Side-chain changes in a minibinder against an Escherichia coli GGDEF domain-containing protein

Target sequence: SAQIREILISESAWEEMTCLFAPSLTNTYNRRYFIDSLKNISKHHDFSVIMLDIDNFKSINDKWGHHMGDQVIVMVTRIIKKSIRKEDILGRLGGEEFGIIIKGNTQKLLLSIAERIRKNIEEQCSEKLLSHGPEKITVSIGCFTSKENNLSPSEMLVNADKALYQAKRTGKNKVIIHSK

Starting binder sequence: MSEKEKIYDELAELAMKFILEEFAYIQKLSELAENTDDEEKKNKYEDLITEAQLRILDVRHYMKKLAEFL

The two are predicted to dock like this:
């Protein structure tokens, strides 16, 4: 029918329909649920925060179209899920931005997980795409951990975001860890 | 309504049915992945979820491309 044509063709109608299924489609949490999880974990556990952004994502969309951008998001999500532990929590915070909650607060653990994510995406993401697209897909990663349990979840996120910004400014495709 | 538009809308009905069935399949796979302690099975279910997501995106993409000829 004309209604189904509209859903398939219109970006806003498509997004409205898929938003109802988004948690089940990506098997990841949206921004609100991610923030709530971070608040809950901070009450009971030492933790660290990873912020991740897909490098040059606007250029991917501009050159290969939003269809390719969506496929890149799906594959990046899968690779992150395979690279983190069961107890770690993955959330999608925006279009190309992801957050990860890591139980534990040692820099060595945090670096190990973050570098595994970065390397796996660099090595696997483009290869696993079905059609012609970007030859190389990378991410920039900012992490924050604190040995002292004196920062709010919001402050932890702000510090991880600052580290992410530094990674992007200093060449992308890298991990920056800040700690206090 | 043109014959092209009528044929397109019939195909769109089939495409949407397929897409909705893929969403249901993904939901079942998600439940299976949550209910197993076997990491190999969990990874297999999640790989199947990824494949289904990519099929949904592809079907929608080609329906958009076909609509350009209406």
């Amino acid at each position: 029918s004309a209604q189904i044509r509209e859903i398939l063709i219109s970006e806003s109608a498509w997004e409205e329909m898929t938003c109802l299924f988004a948690p089940s489609l990506t098997n990841t949490y949206n921004r609100r649920y991610f923030i709530d999880s971070l608040k809950n974990i901070s009450k009971h556990h030492d933790f660290s925060v990873i912020m991740l952004d897909i490098d040059n994502f606007k250029s991917i969309n501009d050159k290969w179209g939003h269809h390719m951008g969506d496929q890149v998001i799906v594959m990046v999500t899968r690779i992150i899920k395979k690279s983190i532990r069961k107890e770690d929590i993955l959330g999608r915070l925006g279009g190309e931005e992801f957050g990860i909650i890591i139980k534990g607060n040692t820099q060595k653990l945090l670096l190990s997980i973050a570098e595994r994510i970065r390397k796996n995406i660099e090595e696997q993401c483009s290869e696993k795409l079905l059609s012609h697209g970007p030859e190389k897909i990378t991410v920039s990663i900012g992490c924050f951990t604190s040995k002292e349990n004196n920062l709010s979840p919001s402050e932890m996120l702000v510090n991880a975001d600052k580290a992410l910004y530094q990674a992007k400014r200093t060449g992308k495709n890298k991990v920056i860890i800040h700690s206090k | 309504m043109s014959e092209k538009e009528k044929i397109y809308d019939e195909l769109a009905e089939l495409a949407m049915k397929f897409i909705l069935e893929e969403f249901a399949y993904i939901q079942k796979l998600s439940e299976l992945a949550e209910n197993t302690d076997d990491e190999e099975k969990k990874n297999k279910y999640e790989d199947l979820i990824t494949e289904a997501q990519l099929r949904i995106l592809d079907v929608r993409h080609y329906m958009k491309k076909l609509a350009e000829f209406l």

The binder has 70 residues and two helices, and it meets a largely helical surface of the target. Its first helix covers a hydrophobic patch that includes target Ile4, Leu8, Trp14 and Met17. Its second reaches from that patch past target His67, Gln71 and Val74 to a basic cluster of Arg78, Lys81 and Lys86. All structures and binding outcomes here are computed predictions, with no affinity measurements behind them. Each candidate is made from and compared with the template, the best design up to that point.

D47E/L54T, in the second helix, is predicted to diminish binding. Binder Asp47 forms a salt bridge with target Arg78, which the longer glutamate only grazes. Binder Leu54 rests against target Gln71, Val74 and Leu130, whereas the smaller, polar threonine retains just Leu130. Either loss could be responsible, and the starting design remains the template.

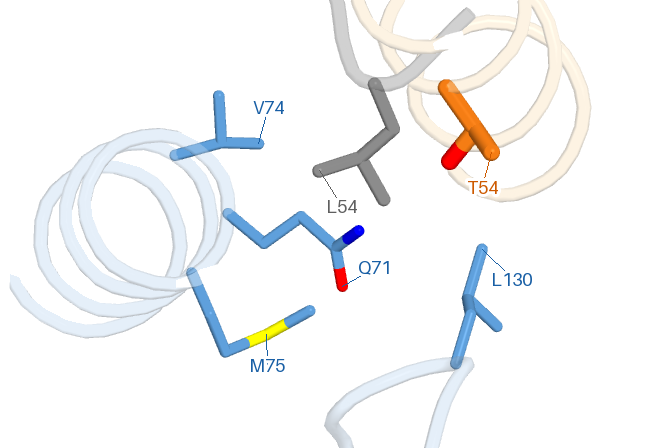
L54T is shown beside target Gln71, Val74, Met75 and Leu130, with the old side chain gray, the new one orange and target residues blue. Here and below, any dashes link polar atoms that lie close in one sampled model; only those that persist from model to model count as bonds in the text.

With K42R/N43S/E46F, the modelled interaction gets stronger. Binder Phe46 trades the glutamate's salt bridges to target Arg78 and Lys81 for packing against Lys81, probably using the hydrocarbon stretch of the lysine. Binder Arg42 lies against target Lys86 despite their like charges, where the original lysine had no steady partner. Binder Ser43 gives up a backbone hydrogen bond involving target Arg78 and only skims Lys82. The individual contributions are unresolved, and all three mutations enter the template.

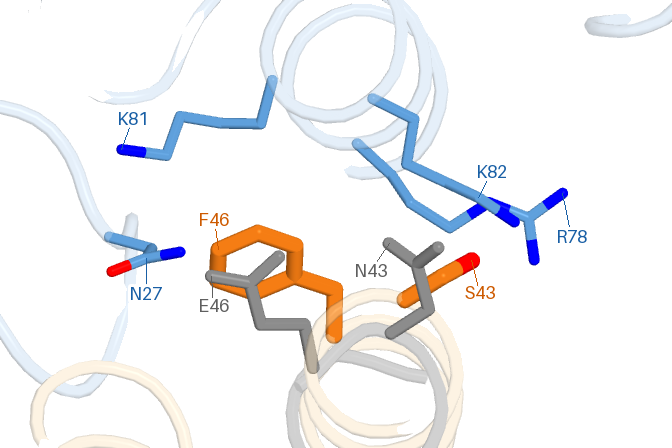
E46F and N43S are shown with target Asn27, Arg78, Lys81 and Lys82.

I19F/S30N, in the first helix, is predicted to boost binding. The larger ring of binder Phe19 keeps the isoleucine's contact with target Trp14 and also reaches Leu8, although binder Met16 and Arg60 lose touch with that leucine. Binder Ser30 scarcely reached target Ser24, but the longer asparagine hydrogen-bonds to its backbone and to target Asn27, which also gains a bond from binder Gln53. Better hydrophobic coverage and new polar contacts may both help. This candidate becomes the template.

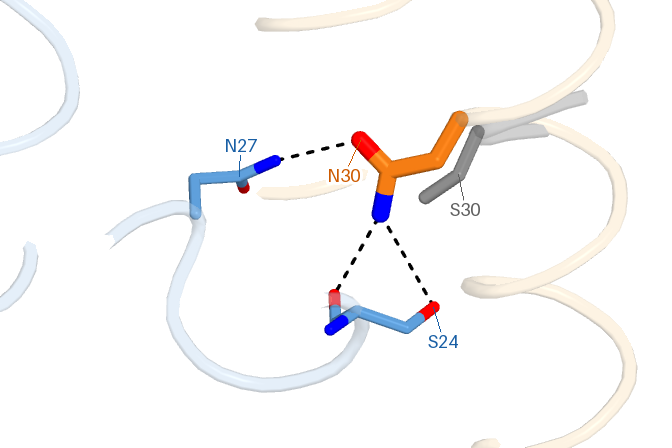
S30N is shown with target Ser24 and Asn27.

A24E leaves predicted binding about the same. Neither alanine nor glutamate at this first-helix position has a steady target contact, which probably explains the tolerance. The hydrogen bond from binder Asp58 to target Gln71 disappears at no evident cost. The template is unchanged.

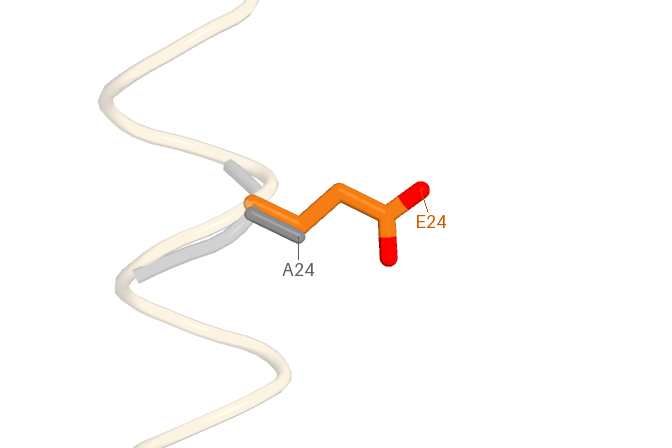
A24E is shown with no target residue close enough to be drawn.

The K64L candidate is expected to be a weaker binder. Near the end of the second helix, binder Lys64 pairs with target Glu11, while the uncharged leucine settles against Ile9. Binder Arg60 also loses its hydrogen bond to the backbone of target Ser10. The new hydrophobic contact apparently cannot repay these polar losses, so the lysine stays.

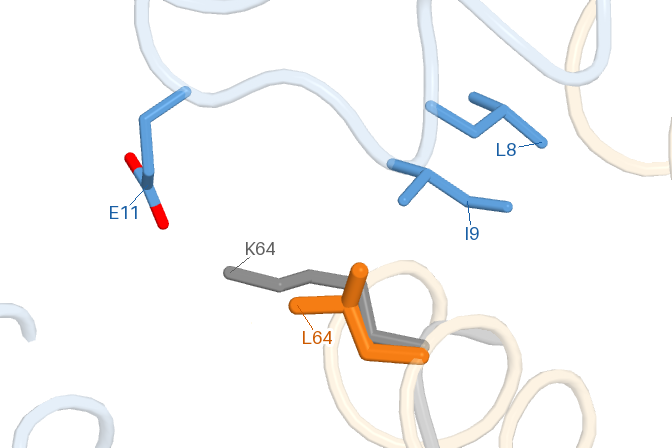
K64L is shown with target Leu8, Ile9 and Glu11.

T50P makes the modelled interaction much weaker and is discarded. Like the threonine, the proline sits against target Arg78, but binder Glu34, Thr36 and Arg42 all lose contact with target Lys86. Proline lacks the backbone NH needed within a helix, so it may distort the second helix and shift the nearby turn.

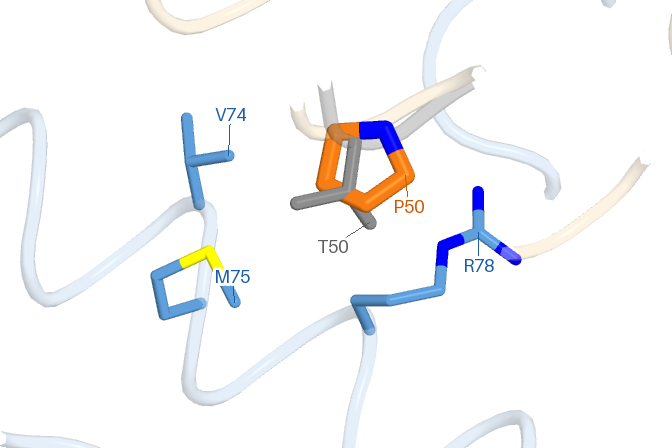
T50P is shown with target Val74, Met75 and Arg78.

For E13I, predicted binding is essentially unchanged. In the first helix, binder Glu13 hydrogen-bonds to the backbone of target Ser1 and leans on Ile4, while isoleucine merely brushes Ile4. These contacts at the tip of the target chain seem to contribute little. The template keeps its glutamate.

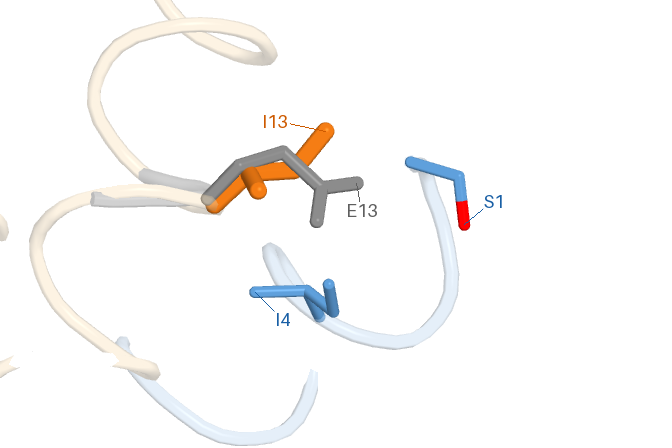
E13I is shown with target Ser1 and Ile4.

F23M/F46E/D58F is predicted to diminish binding sharply. Binder Phe23 spans target Met17, Phe21 and Leu25, but methionine keeps only Met17 of these and adds Thr18. Returning binder position 46 to glutamate restores a salt bridge with target Arg78 at the expense of packing against Lys81 and Lys82. Binder Phe58 cannot make the aspartate's hydrogen bonds to target His67 and Gln71 and finds no steady partner. With three sites altered, the decline cannot be assigned to one, and none of the mutations is kept.

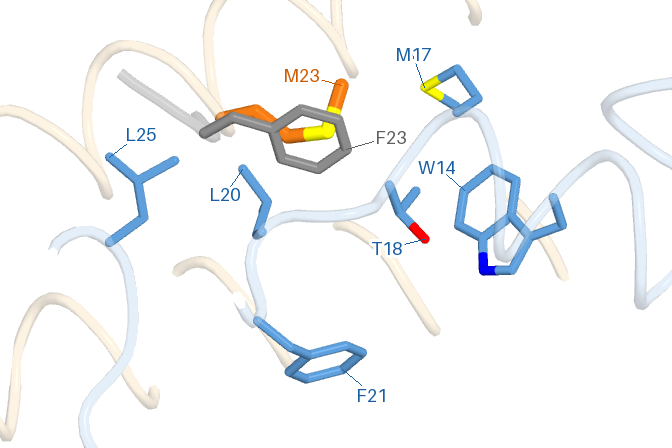
F23M is shown with target Trp14, Met17, Thr18, Leu20, Phe21 and Leu25.

The modelled interaction gets weaker with A33G/H61F, which is set aside. Binder position 33 has only marginal contact with target Lys86 as either residue, and the phenylalanine at 61 lies against target His67 as the histidine did. Binder Gln53 loses its bond to target Asn27, but the local contacts explain little. Glycine may loosen the first helix, or the histidine's polar ring may matter.

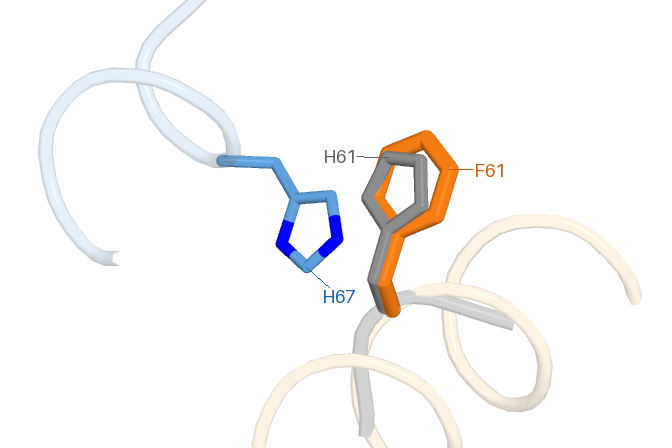
H61F is shown with target His67.

E5P/Q27H is expected to give a weaker binder. Proline at binder position 5 removes the salt bridge with target Arg5 and may disturb the start of the first helix. Binder His27 loses the glutamine's faint contacts with target Phe21 and Ser24. The lost charge pair is a plausible cause, though it is not isolated, and the template stands.

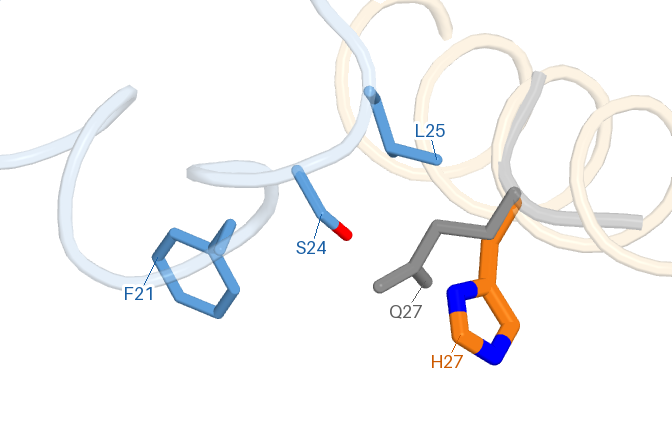
Q27H is shown with target Phe21, Ser24 and Leu25.

H61Q is predicted to diminish binding and is not adopted. Glutamine still meets target His67, but binder Gln53 and Asp58 lose hydrogen bonds to target Asn27 and Gln71, respectively. Taken with the phenylalanine candidate, this suggests that histidine's combination of a flat ring and polar nitrogens suits the position, although the contacts do not establish why.

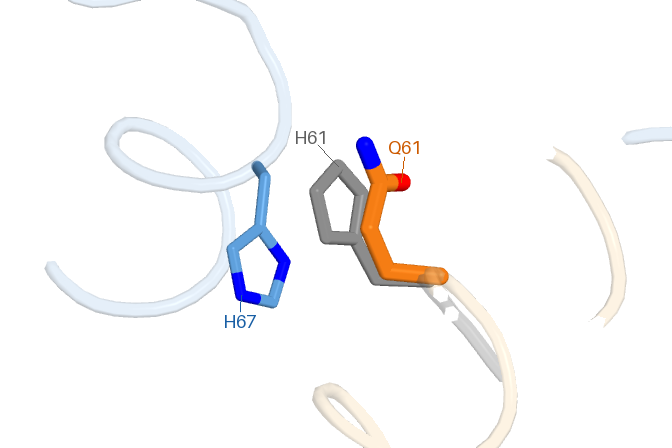
H61Q is shown with target His67.

D9S/E13D/L57Y is expected to be a far weaker binder and is dropped. The model cannot place it reliably on the target, so its contacts are unknown. In the template, binder Asp9 forms a salt bridge with target Arg5, binder Glu13 meets target Ser1 and Ile4, and binder Leu57 fits against target Asp70 and Gln71. Given the tolerance of E13I, the lost charge at 9 or the bulky tyrosine at 57 is the likelier cause.

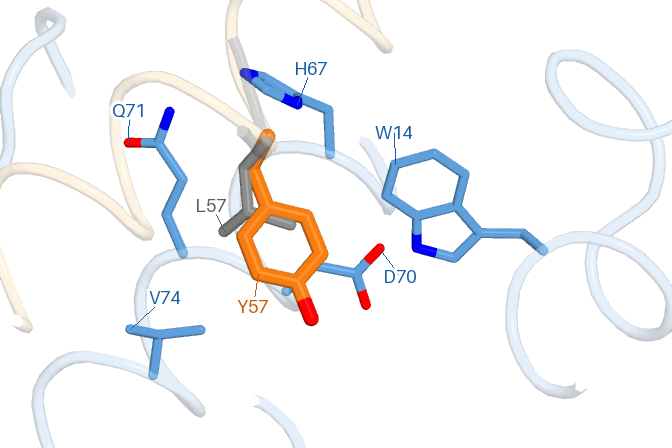
L57Y is shown with target Trp14, His67, Asp70, Gln71 and Val74.

With M63K/A67V, at the end of the second helix, the modelled interaction gets much weaker. Binder Met63 covers target Leu8, whereas the lysine lies against Trp14, bringing a charge into the hydrophobic patch. Binder Ala67 sits against target Ile9, but the branched valine only skims Leu8 and Ile9. Binder Phe19 also loses target Leu8, suggesting a wider disturbance of the patch. Neither mutation is retained.

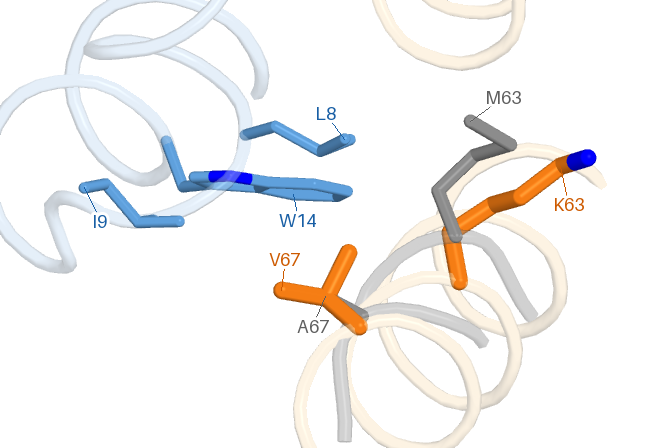
M63K and A67V are shown with target Leu8, Ile9 and Trp14.

N30L/D58H is predicted to diminish binding greatly, leaving the template as it is. Leucine at binder position 30 cannot make the asparagine's hydrogen bonds to target Ser24 and Asn27. Binder His58 exchanges the aspartate's bonds to target His67 and Gln71 for contact with Leu130. Both sites lose polar anchoring, which probably accounts for the decline, though their shares are unknown.

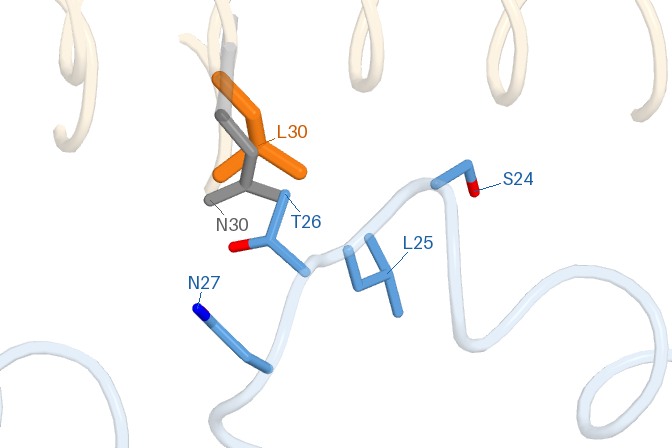
N30L is shown with target Ser24, Leu25, Thr26 and Asn27.

T50A is predicted to boost binding. Alanine preserves the threonine's contact with target Arg78, and neighbouring binder Ile49 now reaches target Asn27. Binder Ser43 and Gln53 lose hydrogen bonds to target Lys82 and Asn27, respectively, so those bonds appear dispensable. Alanine is small and favors helices, which may let the second helix seat better and fits the opposite result with proline. The mutation is kept.

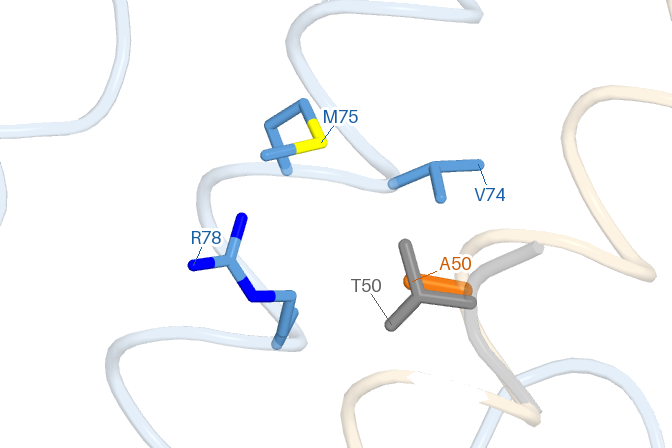
T50A is shown with target Val74, Met75 and Arg78.

The best design overall is I19F/S30N/K42R/N43S/E46F/T50A. Its interface is modelled with confidence, and it is expected to be a far stronger binder than the starting design.

Final binder sequence: MSEKEKIYDELAELAMKFFLEEFAYIQKLNELAENTDDEEKRSKYFDLIAEAQLRILDVRHYMKKLAEFL

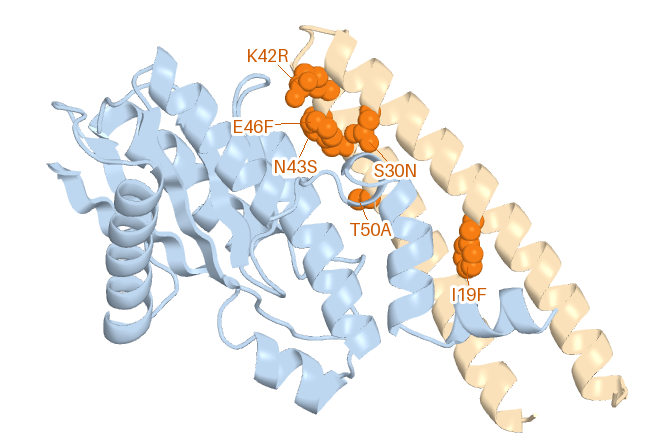
The final complex is shown with the target pale blue, the binder pale orange and the side chains that differ from the start as orange spheres.

The predictions favor hydrophobic coverage of target Leu8, Trp14, Met17, Phe21 and Leu25, supplied by binder Phe19, Phe23 and Met63, with a small Ala67 beside target Ile9. Along the second helix they favor leucines at 54 and 57 near target Gln71, a small helix-forming residue at 50 against target Arg78, and phenylalanine at 46 across target Lys81 and Lys82. The preferred polar partners are binder Asn30 for target Ser24 and Asn27, binder Asp58 and His61 for target His67, binder Lys64 for target Glu11, and binder Asp9 and Asp47 for target Arg5 and Arg78, respectively. Only the preferences at 50, 61 and 64 rest on single mutations; the others are inferred from combined changes. Positions 13 and 24 tolerate the replacements tried. The models argue against proline within the helices, added charge in the hydrophobic patch, and nonpolar replacements for Asn30, Asp58 or Lys64.